The starting design was an 83-residue minibinder that lay with two of its helices against the strands and neighbouring loops of a nucleotidyltransferase from Micrococcales. All structures and binding effects described here are computed rather than measured, and may be mistaken.

Target sequence: MRRTVEPAEVWTGPSGAPERLVWRARRYRVSDTPTPLVGPADWWHPFDGHDVAPGRAPLAITGWRFQASADDGETHVFDVGHDGRHWQVFRVFD

Starting design: MKLKKLKKEELEEVILALIVLELEYARFKSYIKKGQKKYALYTAEYMFELMELIKELVKDDPEAIKEVEKGEKKLEKLVKKIQ

On the binder's first helix, Leu16, Val20 and Leu23 covered a nonpolar stretch of the target that includes Pro36, Val38 and Ile61. Further along, the binder's Glu24, Arg27 and Tyr31 met a polar patch around the target's Asp32 and Thr35. The second helix presented Tyr39, Tyr42 and Tyr46 to the target's Val77, Phe93 and Leu37, respectively. Each new design was made from, and compared with, the best one so far, called the template. Mutations always refer to the binder.

Changing arginine 27 to leucine was predicted to impair binding severely. The arginine had formed a salt bridge with the target's Asp32 and hydrogen bonds to Thr35 and the backbone of Thr33 and Arg65. Leucine, short and nonpolar, only grazed this patch, and the binder's Gln36 and Tyr39 lost hydrogen bonds too. The site probably needs a side chain that can donate them.

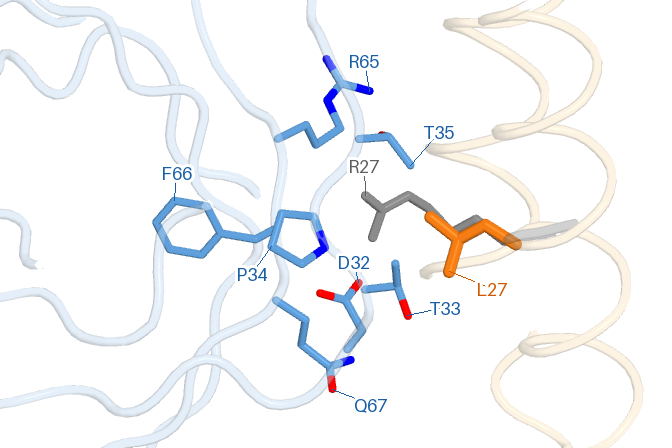
Arginine 27 to leucine near the target's Asp32, Thr33, Thr35 and Arg65, with the old side chain gray, the new one orange and target residues blue. Throughout, dashed lines are the polar contacts of just the one model drawn; only those that persist from model to model count as bonds in the text.

With leucine 16 to tryptophan, the design ranked far lower. Leucine had nestled against the target's Val38, Ala60 and Ile61, whereas tryptophan reached only Ile61. The large, rigid ring seems to have fitted this surface poorly.

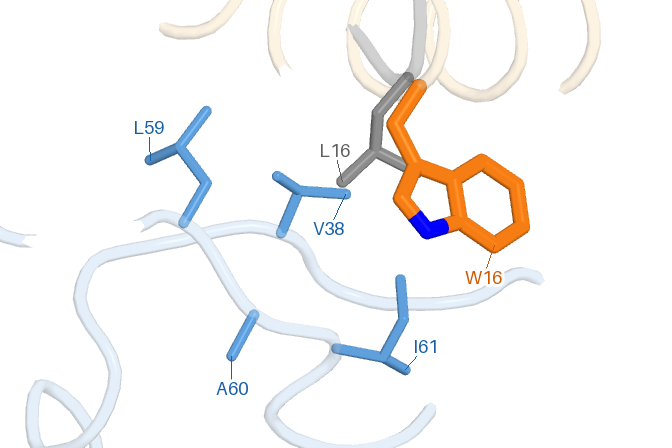
Leucine 16 to tryptophan beside the target's Val38, Ala60 and Ile61.

Tyrosine 39 to leucine left predicted binding about the same. Tyrosine had spread across the target's Gln67, Thr75, His76, Val77 and Asp94, while leucine retained just Val77. The binder's Tyr31 and Gln36 also lost hydrogen bonds, but its Tyr42 and Tyr46 gained new ones to the backbone of the target's Met1 and Pro36, which may have compensated. The template was unchanged.

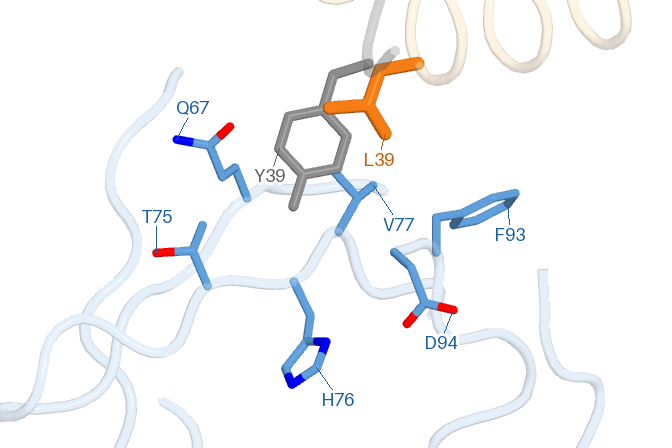
Tyrosine 39 to leucine among the target's Gln67, Thr75, His76, Val77 and Asp94.

A design combining glutamate 13 to threonine, glutamate 24 to arginine, tyrosine 42 to tryptophan and leucine 53 to valine ranked much lower. The original residues had touched the target's Leu59 (from positions 13 and 53), Thr35 and Phe93. The new complex could not be modelled reliably, so contacts cannot say which change mattered.

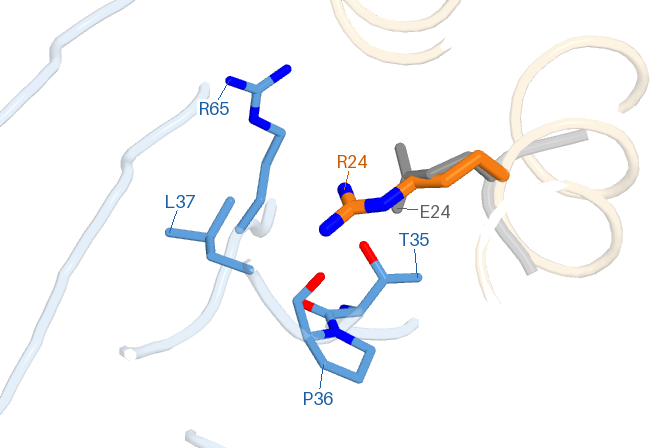
Glutamate 24 to arginine, overlaid on the template's pose, near the target's Thr35, Pro36 and Arg65.

Leucine 16 to tryptophan, tyrosine 42 to valine, tyrosine 46 to lysine and leucine 53 to valine were together predicted to bind far worse. No dependable placement emerged. The tryptophan had already been costly alone, and the design also gave up the rings that had rested on the target's Phe93, Leu37 and Arg65.

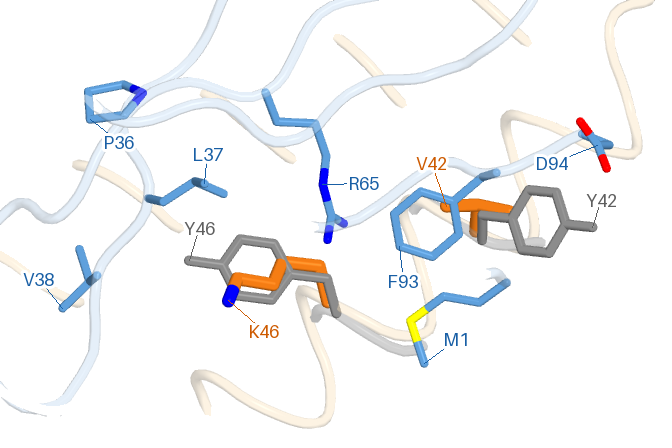
Tyrosine 46 to lysine and tyrosine 42 to valine, with the target's Leu37, Val38, Arg65 and Phe93.

The next design carried glutamate 24 to serine, arginine 27 to leucine, tyrosine 42 to arginine and leucine 53 to serine, and it ranked far below the template. Its position on the target was uncertain. Losing Arg27's polar network might have been enough, although the side chains facing the target's Thr35, Phe93 and Leu59 changed as well.

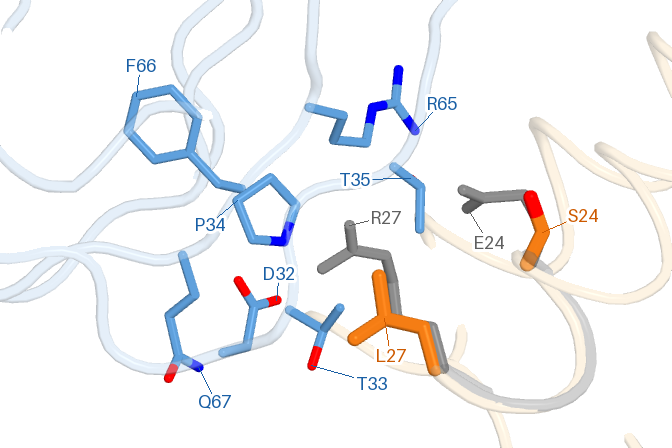
Arginine 27 to leucine and glutamate 24 to serine, superimposed on the template's pose, by the target's Asp32, Thr35 and Arg65.

Predicted binding was much worse after leucine 16 to glutamine, valine 20 to isoleucine, glutamate 22 to arginine and serine 30 to glutamate. Ile20 preserved valine's contacts with the target's Pro36 and Val38, and positions 22 and 30 had no lasting contact before or after. Gln16, like tryptophan earlier, kept Ile61 but lost Val38 and Ala60. That makes it the likeliest cause, though it was not tested alone.

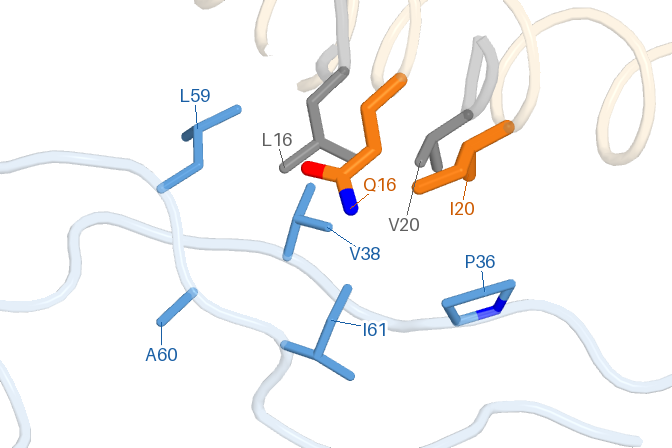
Leucine 16 to glutamine and valine 20 to isoleucine, facing the target's Pro36, Val38, Ala60 and Ile61.

Alanine 17 to leucine, glutamate 49 to glutamine, leucine 53 to methionine and lysine 81 to alanine were jointly predicted to improve binding. Where alanine had made no stable contact, Leu17 reached the target's Val38 and Leu59. Met53 only brushed those residues, loosening the old contact with Leu59, and positions 49 and 81 stayed off the interface. The binder's Tyr46 gained a hydrogen bond to the backbone of the target's Pro36, while its Tyr39 slipped off His76.

Fuller coverage of the nonpolar patch by Leu17 is a plausible explanation, but the mutations were never separated. All four went into the new template.

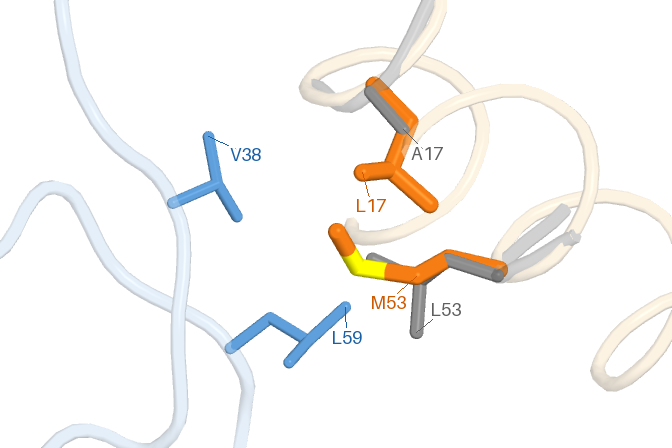
Alanine 17 to leucine and leucine 53 to methionine, next to the target's Val38 and Leu59.

Leucine 23 to methionine ranked about level with that template. The flexible methionine kept the contact with the target's Pro36 and added Thr35, but the extra reach brought no evident benefit, and leucine stayed.

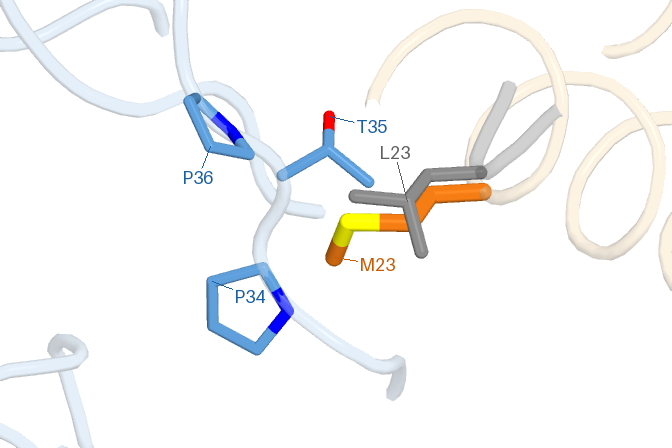
Leucine 23 to methionine alongside the target's Pro34, Thr35 and Pro36.

Combining glutamate 24 to arginine, lysine 38 to histidine, tyrosine 39 to tryptophan and tyrosine 46 to glutamate was predicted to impair binding greatly. Arg24 still hydrogen-bonded to the target's Thr35 but brought its positive charge close to Arg65. Glu46 formed a salt bridge with that arginine, yet lost tyrosine's contact with Leu37 and its hydrogen bonds to the backbone of Pro36 and Val38. His38 no longer rested against the target's Asp94, though it kept a hydrogen bond there, and Trp39 lost the one to Thr75. The new salt bridge apparently could not offset the other changes.

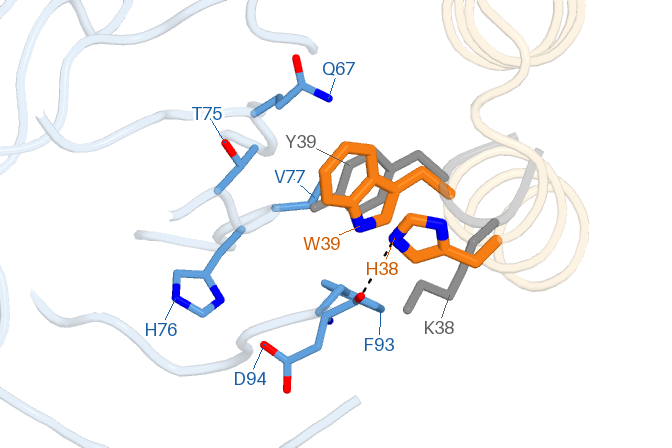
Tyrosine 39 to tryptophan and lysine 38 to histidine, near the target's Gln67, Thr75, Val77 and Asp94.

With arginine 27 to lysine, the design was predicted to bind better. Lysine preserved the salt bridge to the target's Asp32 and the hydrogen bonds to Thr33, Thr35 and Arg65, supplying the charge and donors that leucine had lacked. It no longer leaned on Arg65, and the binder's Leu16 and Leu23 eased away from the target's Ala60 and Pro36. A compact amine may suit this spot beside a target arginine, but the contacts do not clearly explain the gain. Lys27 joined the template.

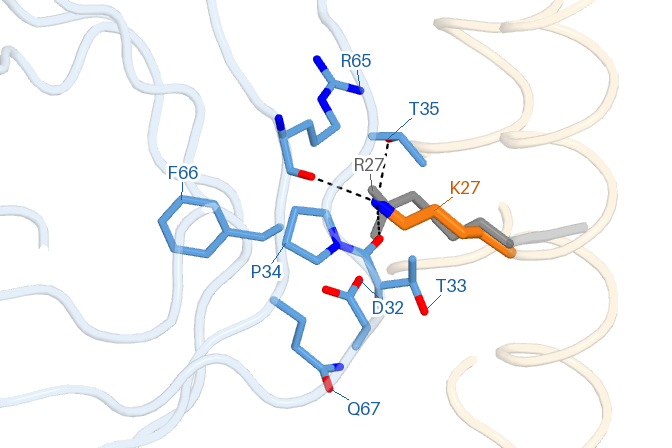
Arginine 27 to lysine amid the target's Asp32, Thr33, Thr35 and Arg65.

A much lower ranking followed glutamate 24 to threonine, lysine 27 to asparagine, tyrosine 42 to valine and tyrosine 46 to isoleucine. Thr24 scarcely reached the target's Thr35, and Asn27 kept only the backbone hydrogen bond to Thr33. Val42 still touched Phe93, but Ile46 held on to Arg65 alone, without tyrosine's backbone hydrogen bonds. Shortening these side chains probably dismantled too much of the polar network.

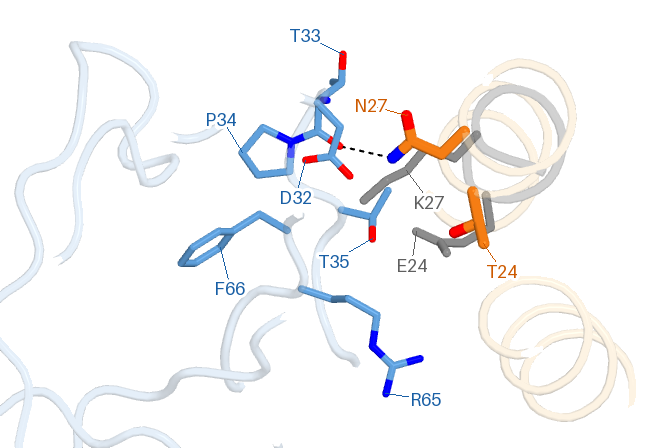
Lysine 27 to asparagine and glutamate 24 to threonine, with the target's Asp32, Thr33 and Thr35.

Glutamate 13 to arginine, lysine 27 to glutamine, lysine 34 to glutamine and leucine 57 to lysine gave a design predicted to bind far worse. Lys34 and Leu57 had been marginal to the interface, whereas Glu13 had hydrogen-bonded to the backbone of the target's Leu59 and Lys27 had paired with Asp32. Losing either could have mattered, but the modelled complex was too uncertain to tell.

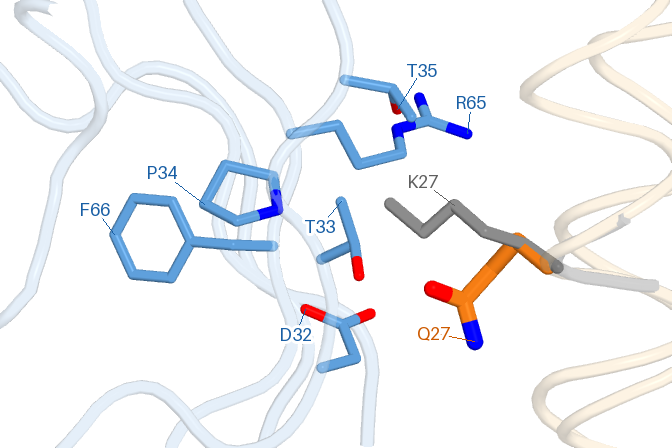
Lysine 27 to glutamine, placed on the template's pose, near the target's Asp32, Thr35 and Arg65.

Isoleucine 65 to valine made no appreciable difference to the ranking. This position lies on the binder's third helix, where neither side chain made sustained contact with the target. The mutation was not kept.

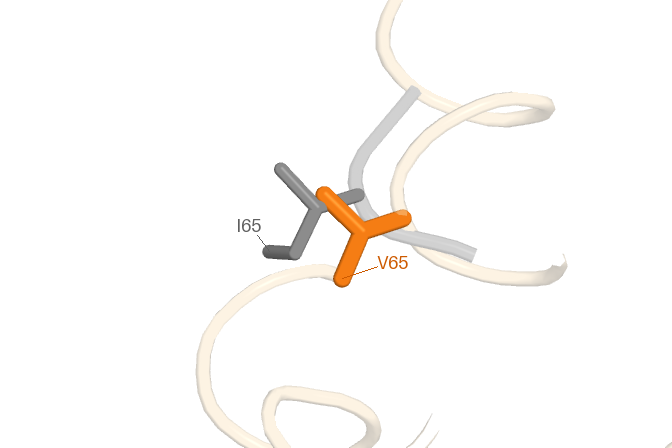
Isoleucine 65 to valine, with no target residue near enough to be drawn.

The design with valine 20 to alanine, lysine 27 to arginine, tyrosine 39 to leucine and lysine 74 to glutamate ranked about the same as the template. Ala20 only skimmed the target's Pro36 and Val38, Leu39 again kept just Val77, and position 74 remained out of contact. Arg27 maintained the salt bridge and hydrogen bonds. The binder's Tyr31, Gln36 and Lys38 lost hydrogen bonds, but its Leu16 and Leu23 settled closer to the target, perhaps making up the difference. The template stayed as it was.

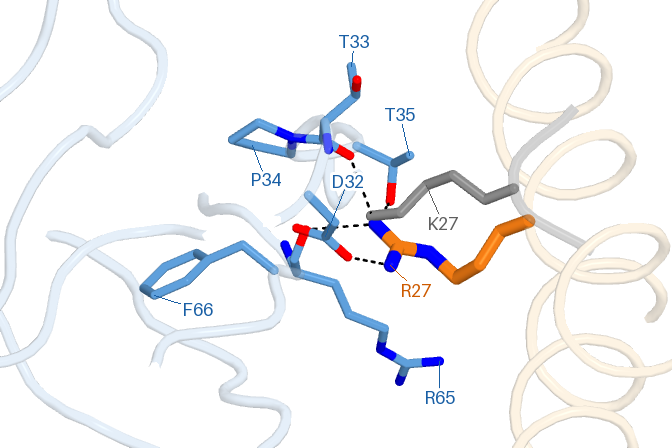
Lysine 27 to arginine beside the target's Asp32, Thr33, Thr35 and Arg65.

Lysine 5 to asparagine, glutamate 22 to glycine, leucine 23 to glutamate and lysine 27 to arginine were predicted to impair binding. Positions 5 and 22 had no regular partner on the target, and Glu23 sat as loosely by Thr35 and Pro36 as leucine had. Arg27 kept the Asp32 salt bridge but lacked the hydrogen bond to Thr33, and the binder's Gln36 let go of the target's Gln67. Undoing the lysine may have contributed, as may a helix-destabilizing glycine or a charge beside the target's proline.

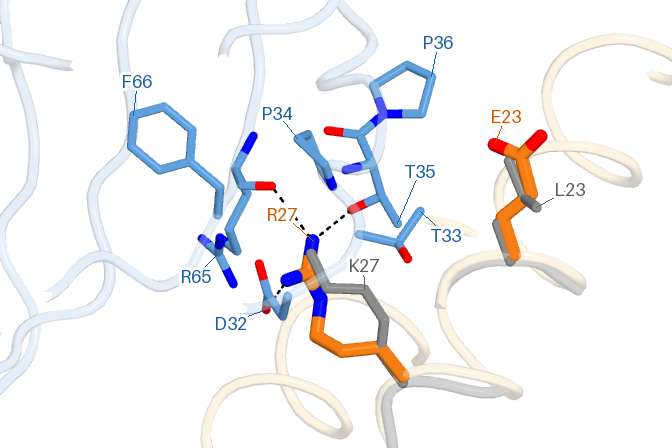
Lysine 27 to arginine and leucine 23 to glutamate, by the target's Asp32, Thr35, Pro36 and Arg65.

With glutamate 13 to leucine, leucine 16 to asparagine, leucine 17 to glutamine and tyrosine 42 to phenylalanine, the design ranked far lower. Positions 13 and 17 both lost the target's Leu59, although Gln17 still touched Val38. Asn16 lost Ile61 and hardly met Val38. Phe42 kept Phe93 and added Asp94, so the trouble more likely lay in putting polar amides against the nonpolar patch and removing Glu13's hydrogen bond.

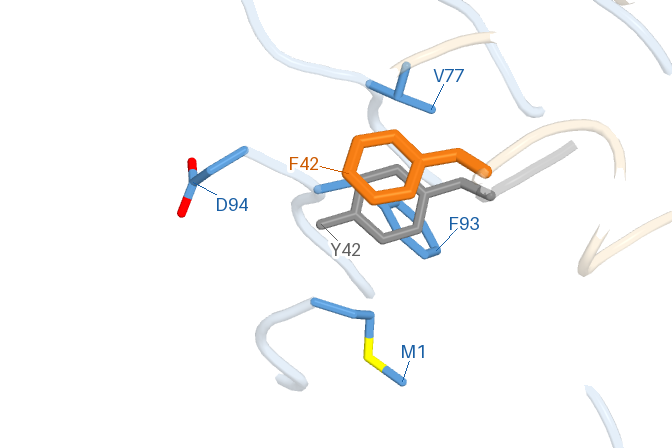
Tyrosine 42 to phenylalanine near the target's Val77, Phe93 and Asp94.

The best design overall carried alanine 17 to leucine, arginine 27 to lysine, glutamate 49 to glutamine, leucine 53 to methionine and lysine 81 to alanine. It ranked higher than the starting design, and its interface was predicted with confidence.

Final design: MKLKKLKKEELEEVILLLIVLELEYAKFKSYIKKGQKKYALYTAEYMFQLMEMIKELVKDDPEAIKEVEKGEKKLEKLVKAIQ

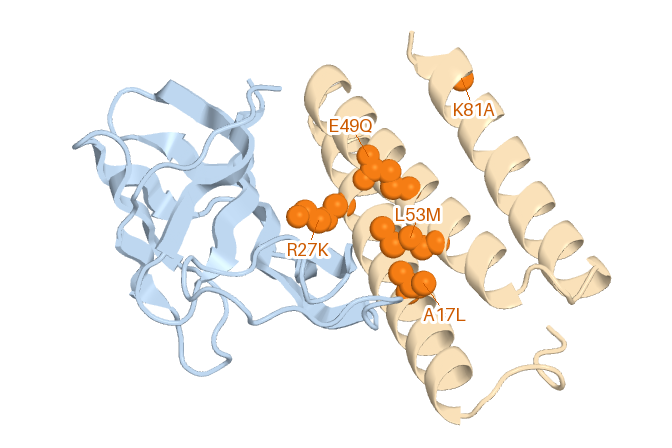
The whole final complex, with the target pale blue, the binder pale orange and side chains that differ from the start shown as orange spheres.

The predictions favor a binder that serves both a polar and a nonpolar patch on this target. Position 27 wants a long, positively charged side chain to pair with the target's Asp32 and donate hydrogen bonds around Thr33, Thr35 and Arg65, with lysine ahead of arginine in the direct comparison. Over the target's Val38, Leu59 and Ile61, medium-sized aliphatic residues are favored: leucine at 16 and probably at 17.

Glu13, Glu24, Tyr42 and Tyr46 look worth keeping, especially Tyr46, whose ring and hydroxyl both engage the target. However, they were only ever replaced alongside other mutations. Position 39 tolerated leucine despite tyrosine's broad footprint, position 23 accepted methionine, and position 20 appeared to allow alanine. The predictions argue against an uncharged residue at 27, a bulky or polar one at 16 and, more tentatively, a positive charge at 24 near the target's Arg65.